Scientist: This site asks a binder to cover hydrophobic side chains while satisfying the charged ones beside them, which give up water reluctantly. It lies on helices of an RNase III domain-containing protein from Verrucomicrobiota.

The target sequence is: MKVDEVALTKEREEAWIGDAVLALYVREWILARGEGLDGEAFIRFTSNDFLRLHGNPTSVEAEIGRVYQDNDLQAGFDWIETNLLPRFLNREKQLAARDKAGRKKKR

The starting minibinder, of 90 residues, is: SEESKKLVLKIQKALREARKKVREIRANPGNFSEAERQAVLAELRKLLKIIEAEIARIEAKPNPSDDDDVMIEMFKLQAAKARIAISRIS

Predicted structure:
Amino acid sequence: MKVDEVALTKEREEAWIGDAVLALYVREWILARGEGLDGEAFIRFTSNDFLRLHGNPTSVEAEIGRVYQDNDLQAGFDWIETNLLPRFLNREKQLAARDKAGRKKKR
Amino acid sequence: SEESKKLVLKIQKALREARKKVREIRANPGNFSEAERQAVLAELRKLLKIIEAEIARIEAKPNPSDDDDVMIEMFKLQAAKARIAISRIS
Repeated sequence: MKVDEVALTKEREEAWIGDAVLALYVREWILARGEGLDGEAFIRFTSNDFLRLHGNPTSVEAEIGRVYQDNDLQAGFDWIETNLLPRFLNREKQLAARDKAGRKKKR
Repeated sequence: SEESKKLVLKIQKALREARKKVREIRANPGNFSEAERQAVLAELRKLLKIIEAEIARIEAKPNPSDDDDVMIEMFKLQAAKARIAISRIS
């Protein structure tokens, strides 16, 4: 296995773990809002379109995975809450403003 | 603002430490004195007051920015965590 292939495999494995940590954080955050289950918010938060606002999606998830593996689950959650949640809240506000400004006819 | 961002990080760190103590007290209550439990409650109540004061400050702005709205939501999340922690050891 070439050195570059070993590094890529390790990053993908870290991202595999980080994906699970992110998913758990987001599900708990959605419930903490007190608005019940919101599968669409979950999809938007975990999407590559959203993660790309912070960095390469695989690399973002790999960072989360490394933080979890080097420390603990709460450290992974803290990383997400510090580095991703504010961006997501801002994007959600922008989407809500766009819908309102659209004076939409949803019929 | 930069000041609000720095404050939310300080509160997150302090709340993380206080919530760890709440979990320890809940798991092994006989290992903790009433004074130790009350100290954790006092720290949580102090944090909640700081959080609520910052939310009120930002909400009093006549033309809040998008950043202000995001920071309000971040502080509200911390307040919710603090209230749950208080409830668990009250």

How do they meet?

Colleague: Binder helix 1 lies against target Q74, D78, E81 and T82, while helix 3 spans target W29 and the stretch from E81 to K93. All the structures and outcomes here are predictions from a model, untested by experiment. Each substitution is made on the working design, meaning the best so far, and compared with it.

Scientist: Binder V70, on helix 3, rests against target P86, L89 and N90. Is complex formation favoured or disfavoured by V70Y?

Colleague: Strongly disfavoured, in the prediction. The model finds no reliable placement for the binder, so there are no new contacts to read. The ring may be too large for the space valine fills.

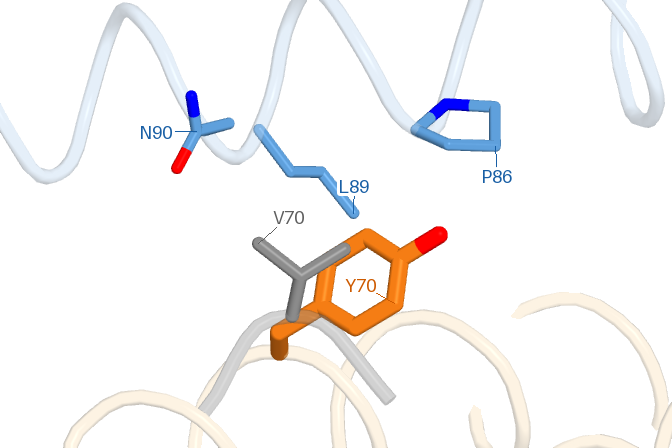
V70Y near target P86, L89 and N90, with the old side chain gray, the new one orange and target residues blue. The close-ups each come from a single predicted structure, whose polar contacts are dashed; the discussion ignores those that don't recur across predictions.

Scientist: Binder Q12, on helix 1, hydrogen-bonds to target E81. Say whether Q12R hurts or helps binding.

Colleague: It is predicted to help, and joins the working design. Arginine forms salt bridges with target D78 and E81, hydrogen-bonds to T82, and takes over from binder R16 in packing against D78. Its long, positive side chain probably suits this pair of acids.

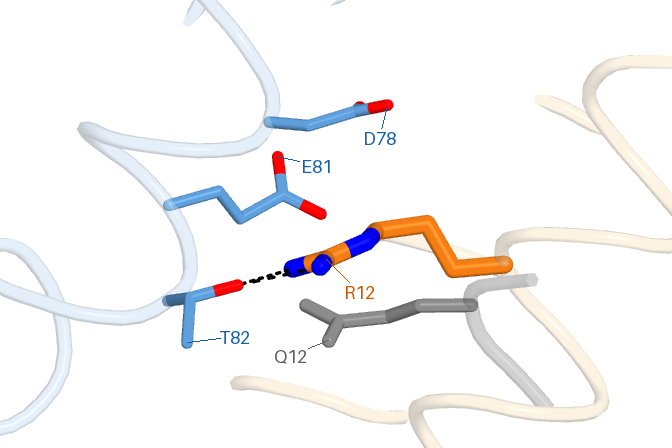
Q12R with target D78, E81 and T82.

Scientist: Binder M74, on helix 3, nestles against target L85, P86 and L89. What would you expect M74S to do to binding strength?

Colleague: Probably weaken it greatly. No convincing arrangement of the complex emerges. Small, polar serine presumably leaves that hydrophobic patch uncovered.

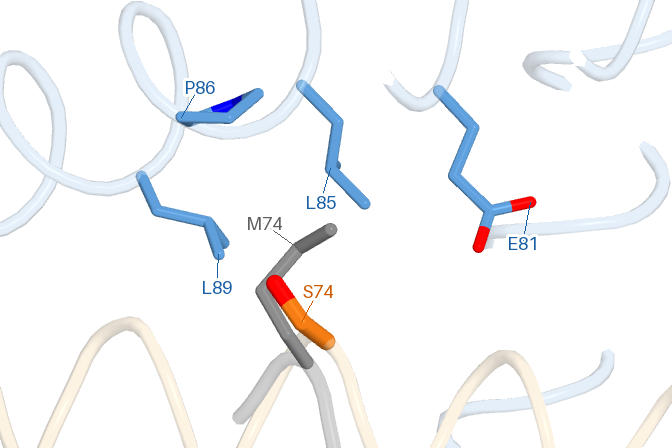
M74S with target E81, L85, P86 and L89.

Scientist: Binder D69, on helix 3, lies against target K93 and forms a salt bridge with it. With D69Q, would you call the design a stronger or weaker binder?

Colleague: Weaker, as modelled. Glutamine still touches the lysine but cannot pair with its charge, which suggests that the charge matters here.

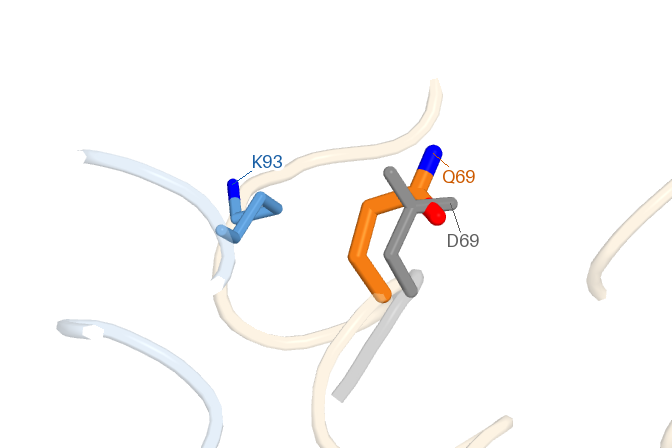
D69Q with target K93.

Scientist: Binder R12 pairs with target D78 and E81 and hydrogen-bonds to T82. Does R12H favour or disfavour the complex?

Colleague: The prediction heavily disfavours it, and the binder's position becomes uncertain. Histidine is shorter and mostly uncharged at neutral pH, so it probably cannot engage both acids.

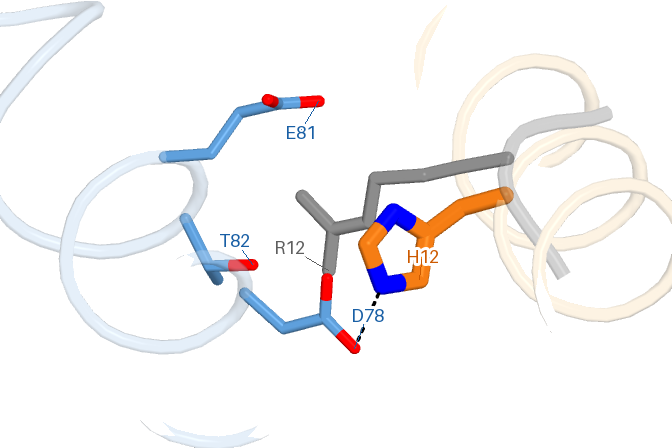
R12H with target D78, E81 and T82.

Scientist: Binder L77, on helix 3, touches target W29 and E81. Does L77Y hurt or help binding?

Colleague: It helps in the model, so the working design now carries Q12R+L77Y. Tyrosine keeps both neighbours and also reaches target Y25, A32 and L85. The broad ring seems to fill space that leucine leaves open.

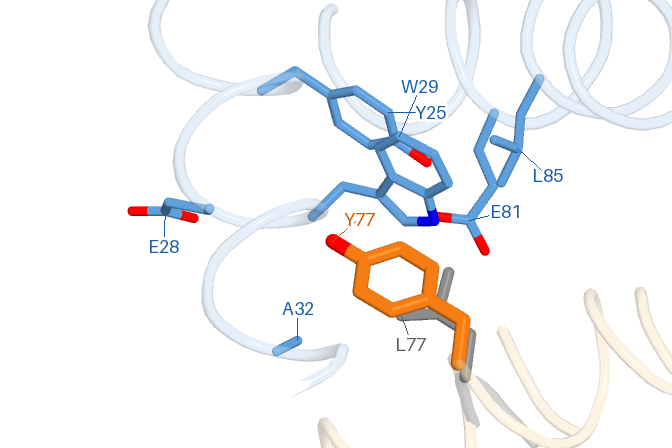
L77Y with target Y25, W29, A32, E81 and L85.

Scientist: Binder V70 still sits against target P86, L89 and N90. What do you expect V70I to do to binding, if anything?

Colleague: Probably nothing, and valine stays. Isoleucine meets the same residues, so its extra carbon appears to be tolerated without adding anything useful.

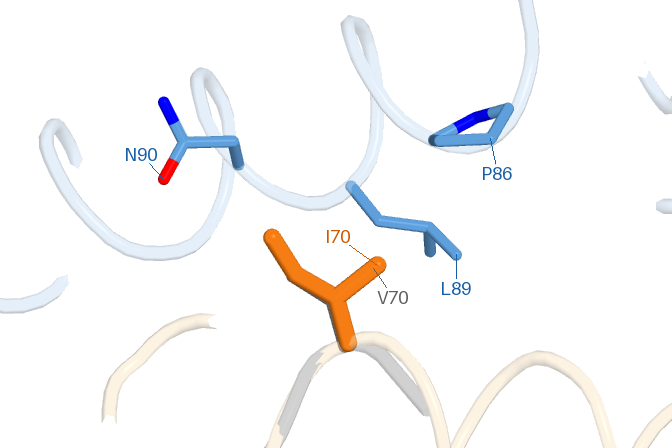
V70I with target P86, L89 and N90.

Scientist: Binder Y77 contacts target Y25, W29, A32, E81 and L85. Would Y77M make a stronger or weaker binder?

Colleague: Much weaker, by prediction. Methionine touches target Y25, E28 and W29, and the binder shifts. Binder M74 gains contact with target E81, but binder R12 loses its packing there and its hydrogen bond to target T82, while binder D66 stops packing against target K93. The ring may help seat the whole interface.

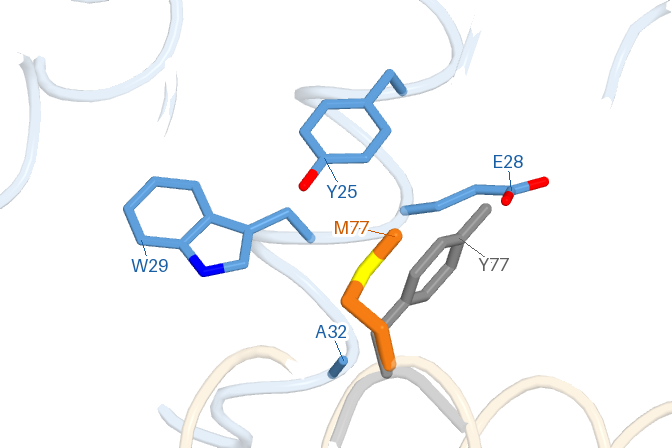
Y77M with target Y25, E28, W29 and A32, the old binder overlaid on the new pose.

Scientist: Binder D66, on helix 3, also leans on target K93 and forms a salt bridge with it. Is complex formation favoured or disfavoured by D66Q?

Colleague: Disfavoured, as computed. Glutamine still touches the lysine and hydrogen-bonds to target N90, including its backbone, but the salt bridge goes. The new bonds apparently do not repay the combination of lost charge and a longer, more flexible side chain.

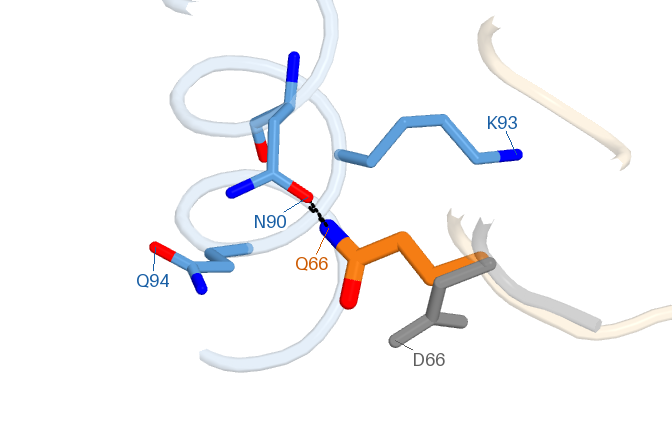
D66Q with target N90, K93 and Q94.

Scientist: Binder M74 covers target L85, P86 and L89. Say whether M74W hurts or helps.

Colleague: It hurts predicted binding badly. Tryptophan only grazes target E81, L85 and L89, and binder R12 and R16 lose their packing against target E81 and Q74, respectively. The rigid rings probably cannot settle where flexible methionine does, however hydrophobic they are.

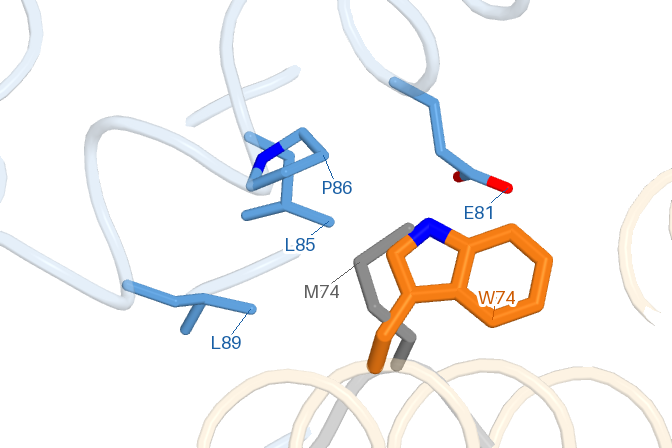
M74W with target E81, L85, P86 and L89.

Scientist: Back at binder V70, beside target P86, L89 and N90, what would you expect V70W to do to binding strength?

Colleague: Probably weaken it sharply. The model cannot place the binder with any assurance. Taken with tyrosine and isoleucine, this suggests room for a compact branched side chain but not for a large ring.

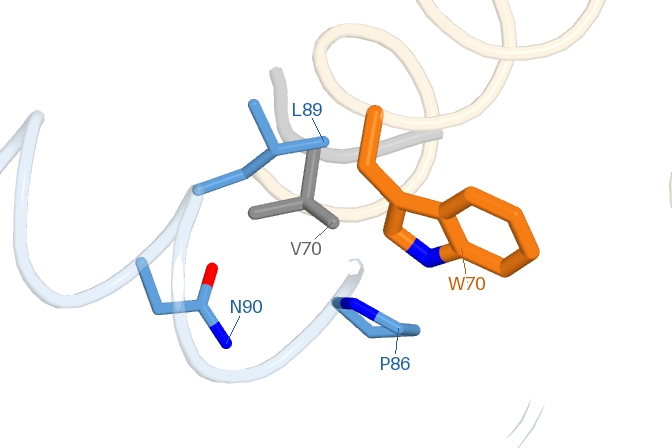
V70W with target P86, L89 and N90.

Scientist: Binder D66 has its salt bridge to target K93. If D66N were made, would the binder be stronger or weaker?

Colleague: Neither; predicted binding is comparable, and aspartate stays. Asparagine keeps touching the lysine and hydrogen-bonds to target N90. That bond may offset the lost salt bridge when the side chain keeps aspartate's size.

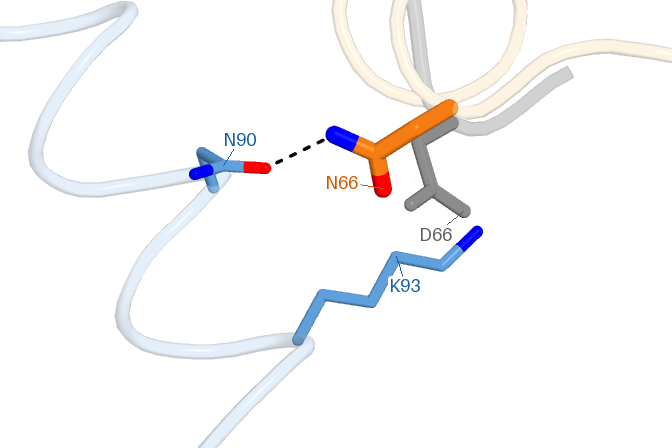
D66N with target N90 and K93.

Scientist: In the working design, binder R12 bridges target D78 and E81, lies against E81, and hydrogen-bonds to T82 and the D78 backbone. Is the complex favoured or disfavoured by R12L?

Colleague: Strongly disfavoured in the model. Leucine retains only the packing against target E81. It likely shields that acid from water while offering no polar partner in return.

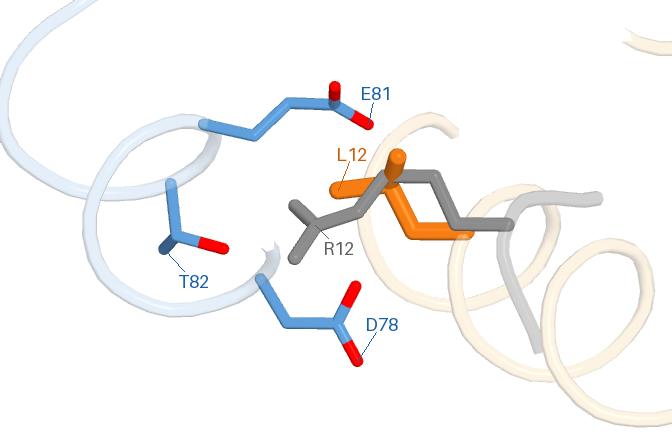
R12L with target D78, E81 and T82.

Scientist: Binder A80, on helix 3, touches target A32. Does A80Y hurt or help binding?

Colleague: It is predicted to hurt a great deal. Tyrosine contacts target L31 and A32. Elsewhere, binder R12 gains packing with target D78, binder R16 a salt bridge with target D72, and binder Y77 contact with target E28. However, binder V70 leaves target N90 and binder Y77 leaves target L85. The contacts alone do not explain so large a drop, though the bulk may disturb how helix 3 sits.

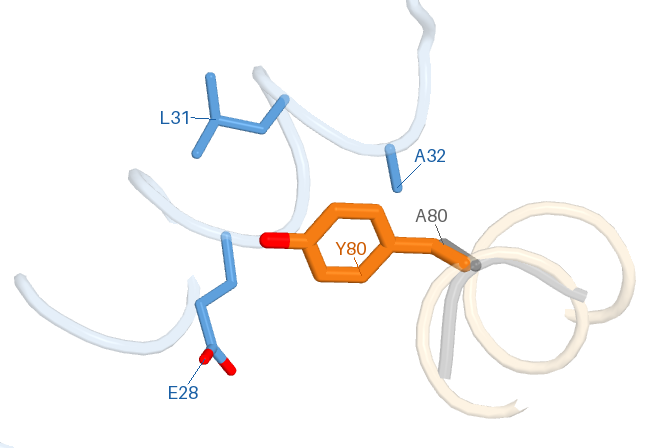
A80Y with target E28, L31 and A32, the old binder overlaid on the new pose.

Scientist: Given binder R12's bonds to target D78, E81 and T82, what do you expect R12S to do to binding?

Colleague: Probably weaken it. Serine hardly reaches target E81, and binder Q78 loses its hydrogen bond to that acid. The penalty is smaller than for histidine or leucine, perhaps because serine leaves room for water around the acids.

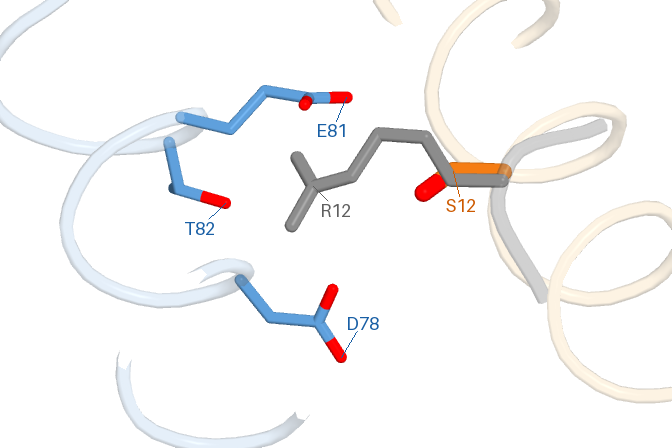
R12S with target D78, E81 and T82.

Scientist: Take binder Q78 itself, on helix 3, with its hydrogen bond to target E81. Would Q78F give a stronger or weaker binder?

Colleague: Far weaker, as computed. Phenylalanine merely brushes the acid, and binder D66 loses its packing against target K93. A nonpolar ring is probably a poor replacement for a hydrogen-bond donor beside a carboxylate.

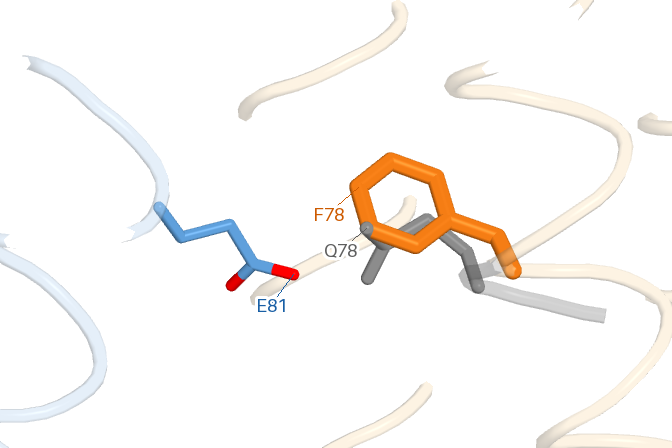
Q78F with target E81.

Scientist: Binder D66 remains paired with target K93. Does D66H favour or disfavour complex formation?

Colleague: It is predicted to disfavour it. Histidine touches the lysine without a salt bridge, and binder D69 loses its own bridge to it too. Unlike asparagine, histidine gains no hydrogen bond to target N90, so the losses seem to go uncompensated.

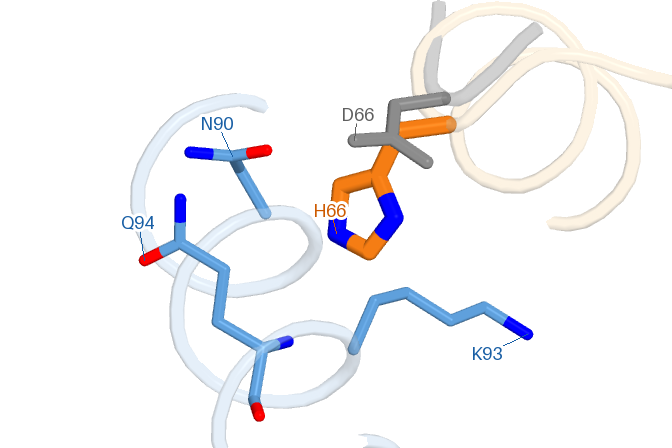
D66H with target N90, K93 and Q94.

Scientist: Binder Y77 spans target Y25, W29, A32, E81 and L85. Say whether Y77I hurts or helps.

Colleague: It hurts modelled binding severely. Isoleucine meets only target W29 and R33, and binder D66 no longer packs against target K93. Like leucine and methionine, it seems to lack the breadth to cover this surface.

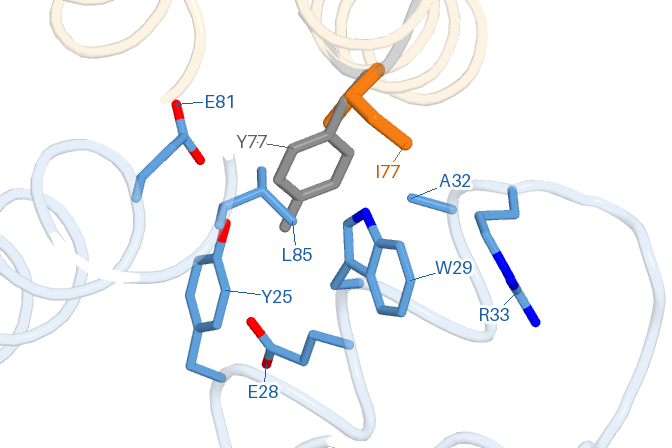
Y77I with target Y25, W29, A32, R33, E81 and L85.

Scientist: Binder R16, on helix 1, rests on target Q74 and forms a salt bridge with target D78. What would you expect R16N to do to binding, if anything?

Colleague: Probably strengthen it greatly, and it enters the working design. Asparagine hydrogen-bonds to target Q74 and D78 while still resting on Q74. Binder R12 gains packing against target D78, though binder Y77 loses touch with target L85. A short amide may fit better than a second arginine competing for the same acid.

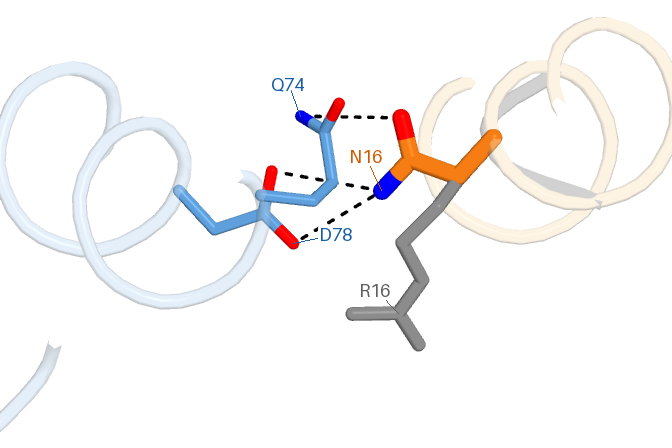
R16N with target Q74 and D78.

Scientist: Which design comes out best overall?

Colleague: The one carrying Q12R+R16N+L77Y. It is predicted to bind far better than the start, and its interface is modelled with confidence.

Its sequence is: SEESKKLVLKIRKALNEARKKVREIRANPGNFSEAERQAVLAELRKLLKIIEAEIARIEAKPNPSDDDDVMIEMFKYQAAKARIAISRIS

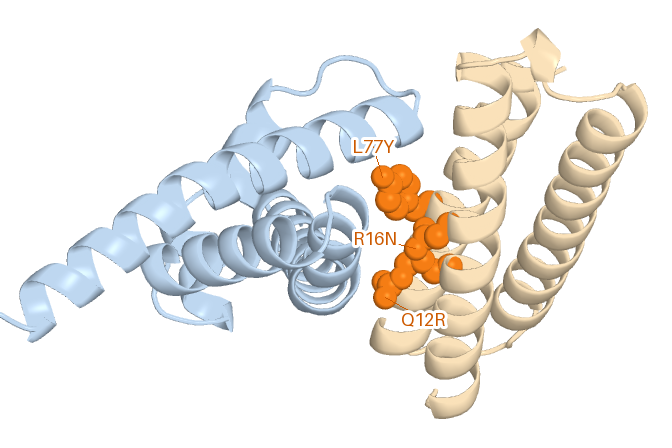
The whole final complex, with the target pale blue, the binder pale orange and the side chains from Q12R+R16N+L77Y as orange spheres.

Scientist: So what does this target want from a binder?

Colleague: On helix 1, the predictions favour polar partners for the acidic patch: arginine at binder position 12 to span target D78 and E81, and asparagine at 16 to bond with target Q74 and D78.

On helix 3, they favour hydrophobic side chains matched to the space: tyrosine at 77 against target Y25, W29 and A32, methionine at 74 over target L85, P86 and L89, and valine or isoleucine at 70. Around these, they favour keeping the binder's small A80, its hydrogen-bonding Q78 and its negative D69 facing target K93, with a short aspartate or asparagine at 66.

They argue against large rings at binder positions 70, 74, 78 and 80, serine at 74, aliphatic side chains at 77, glutamine or histidine at 66, and giving up the charge at 12 or 69.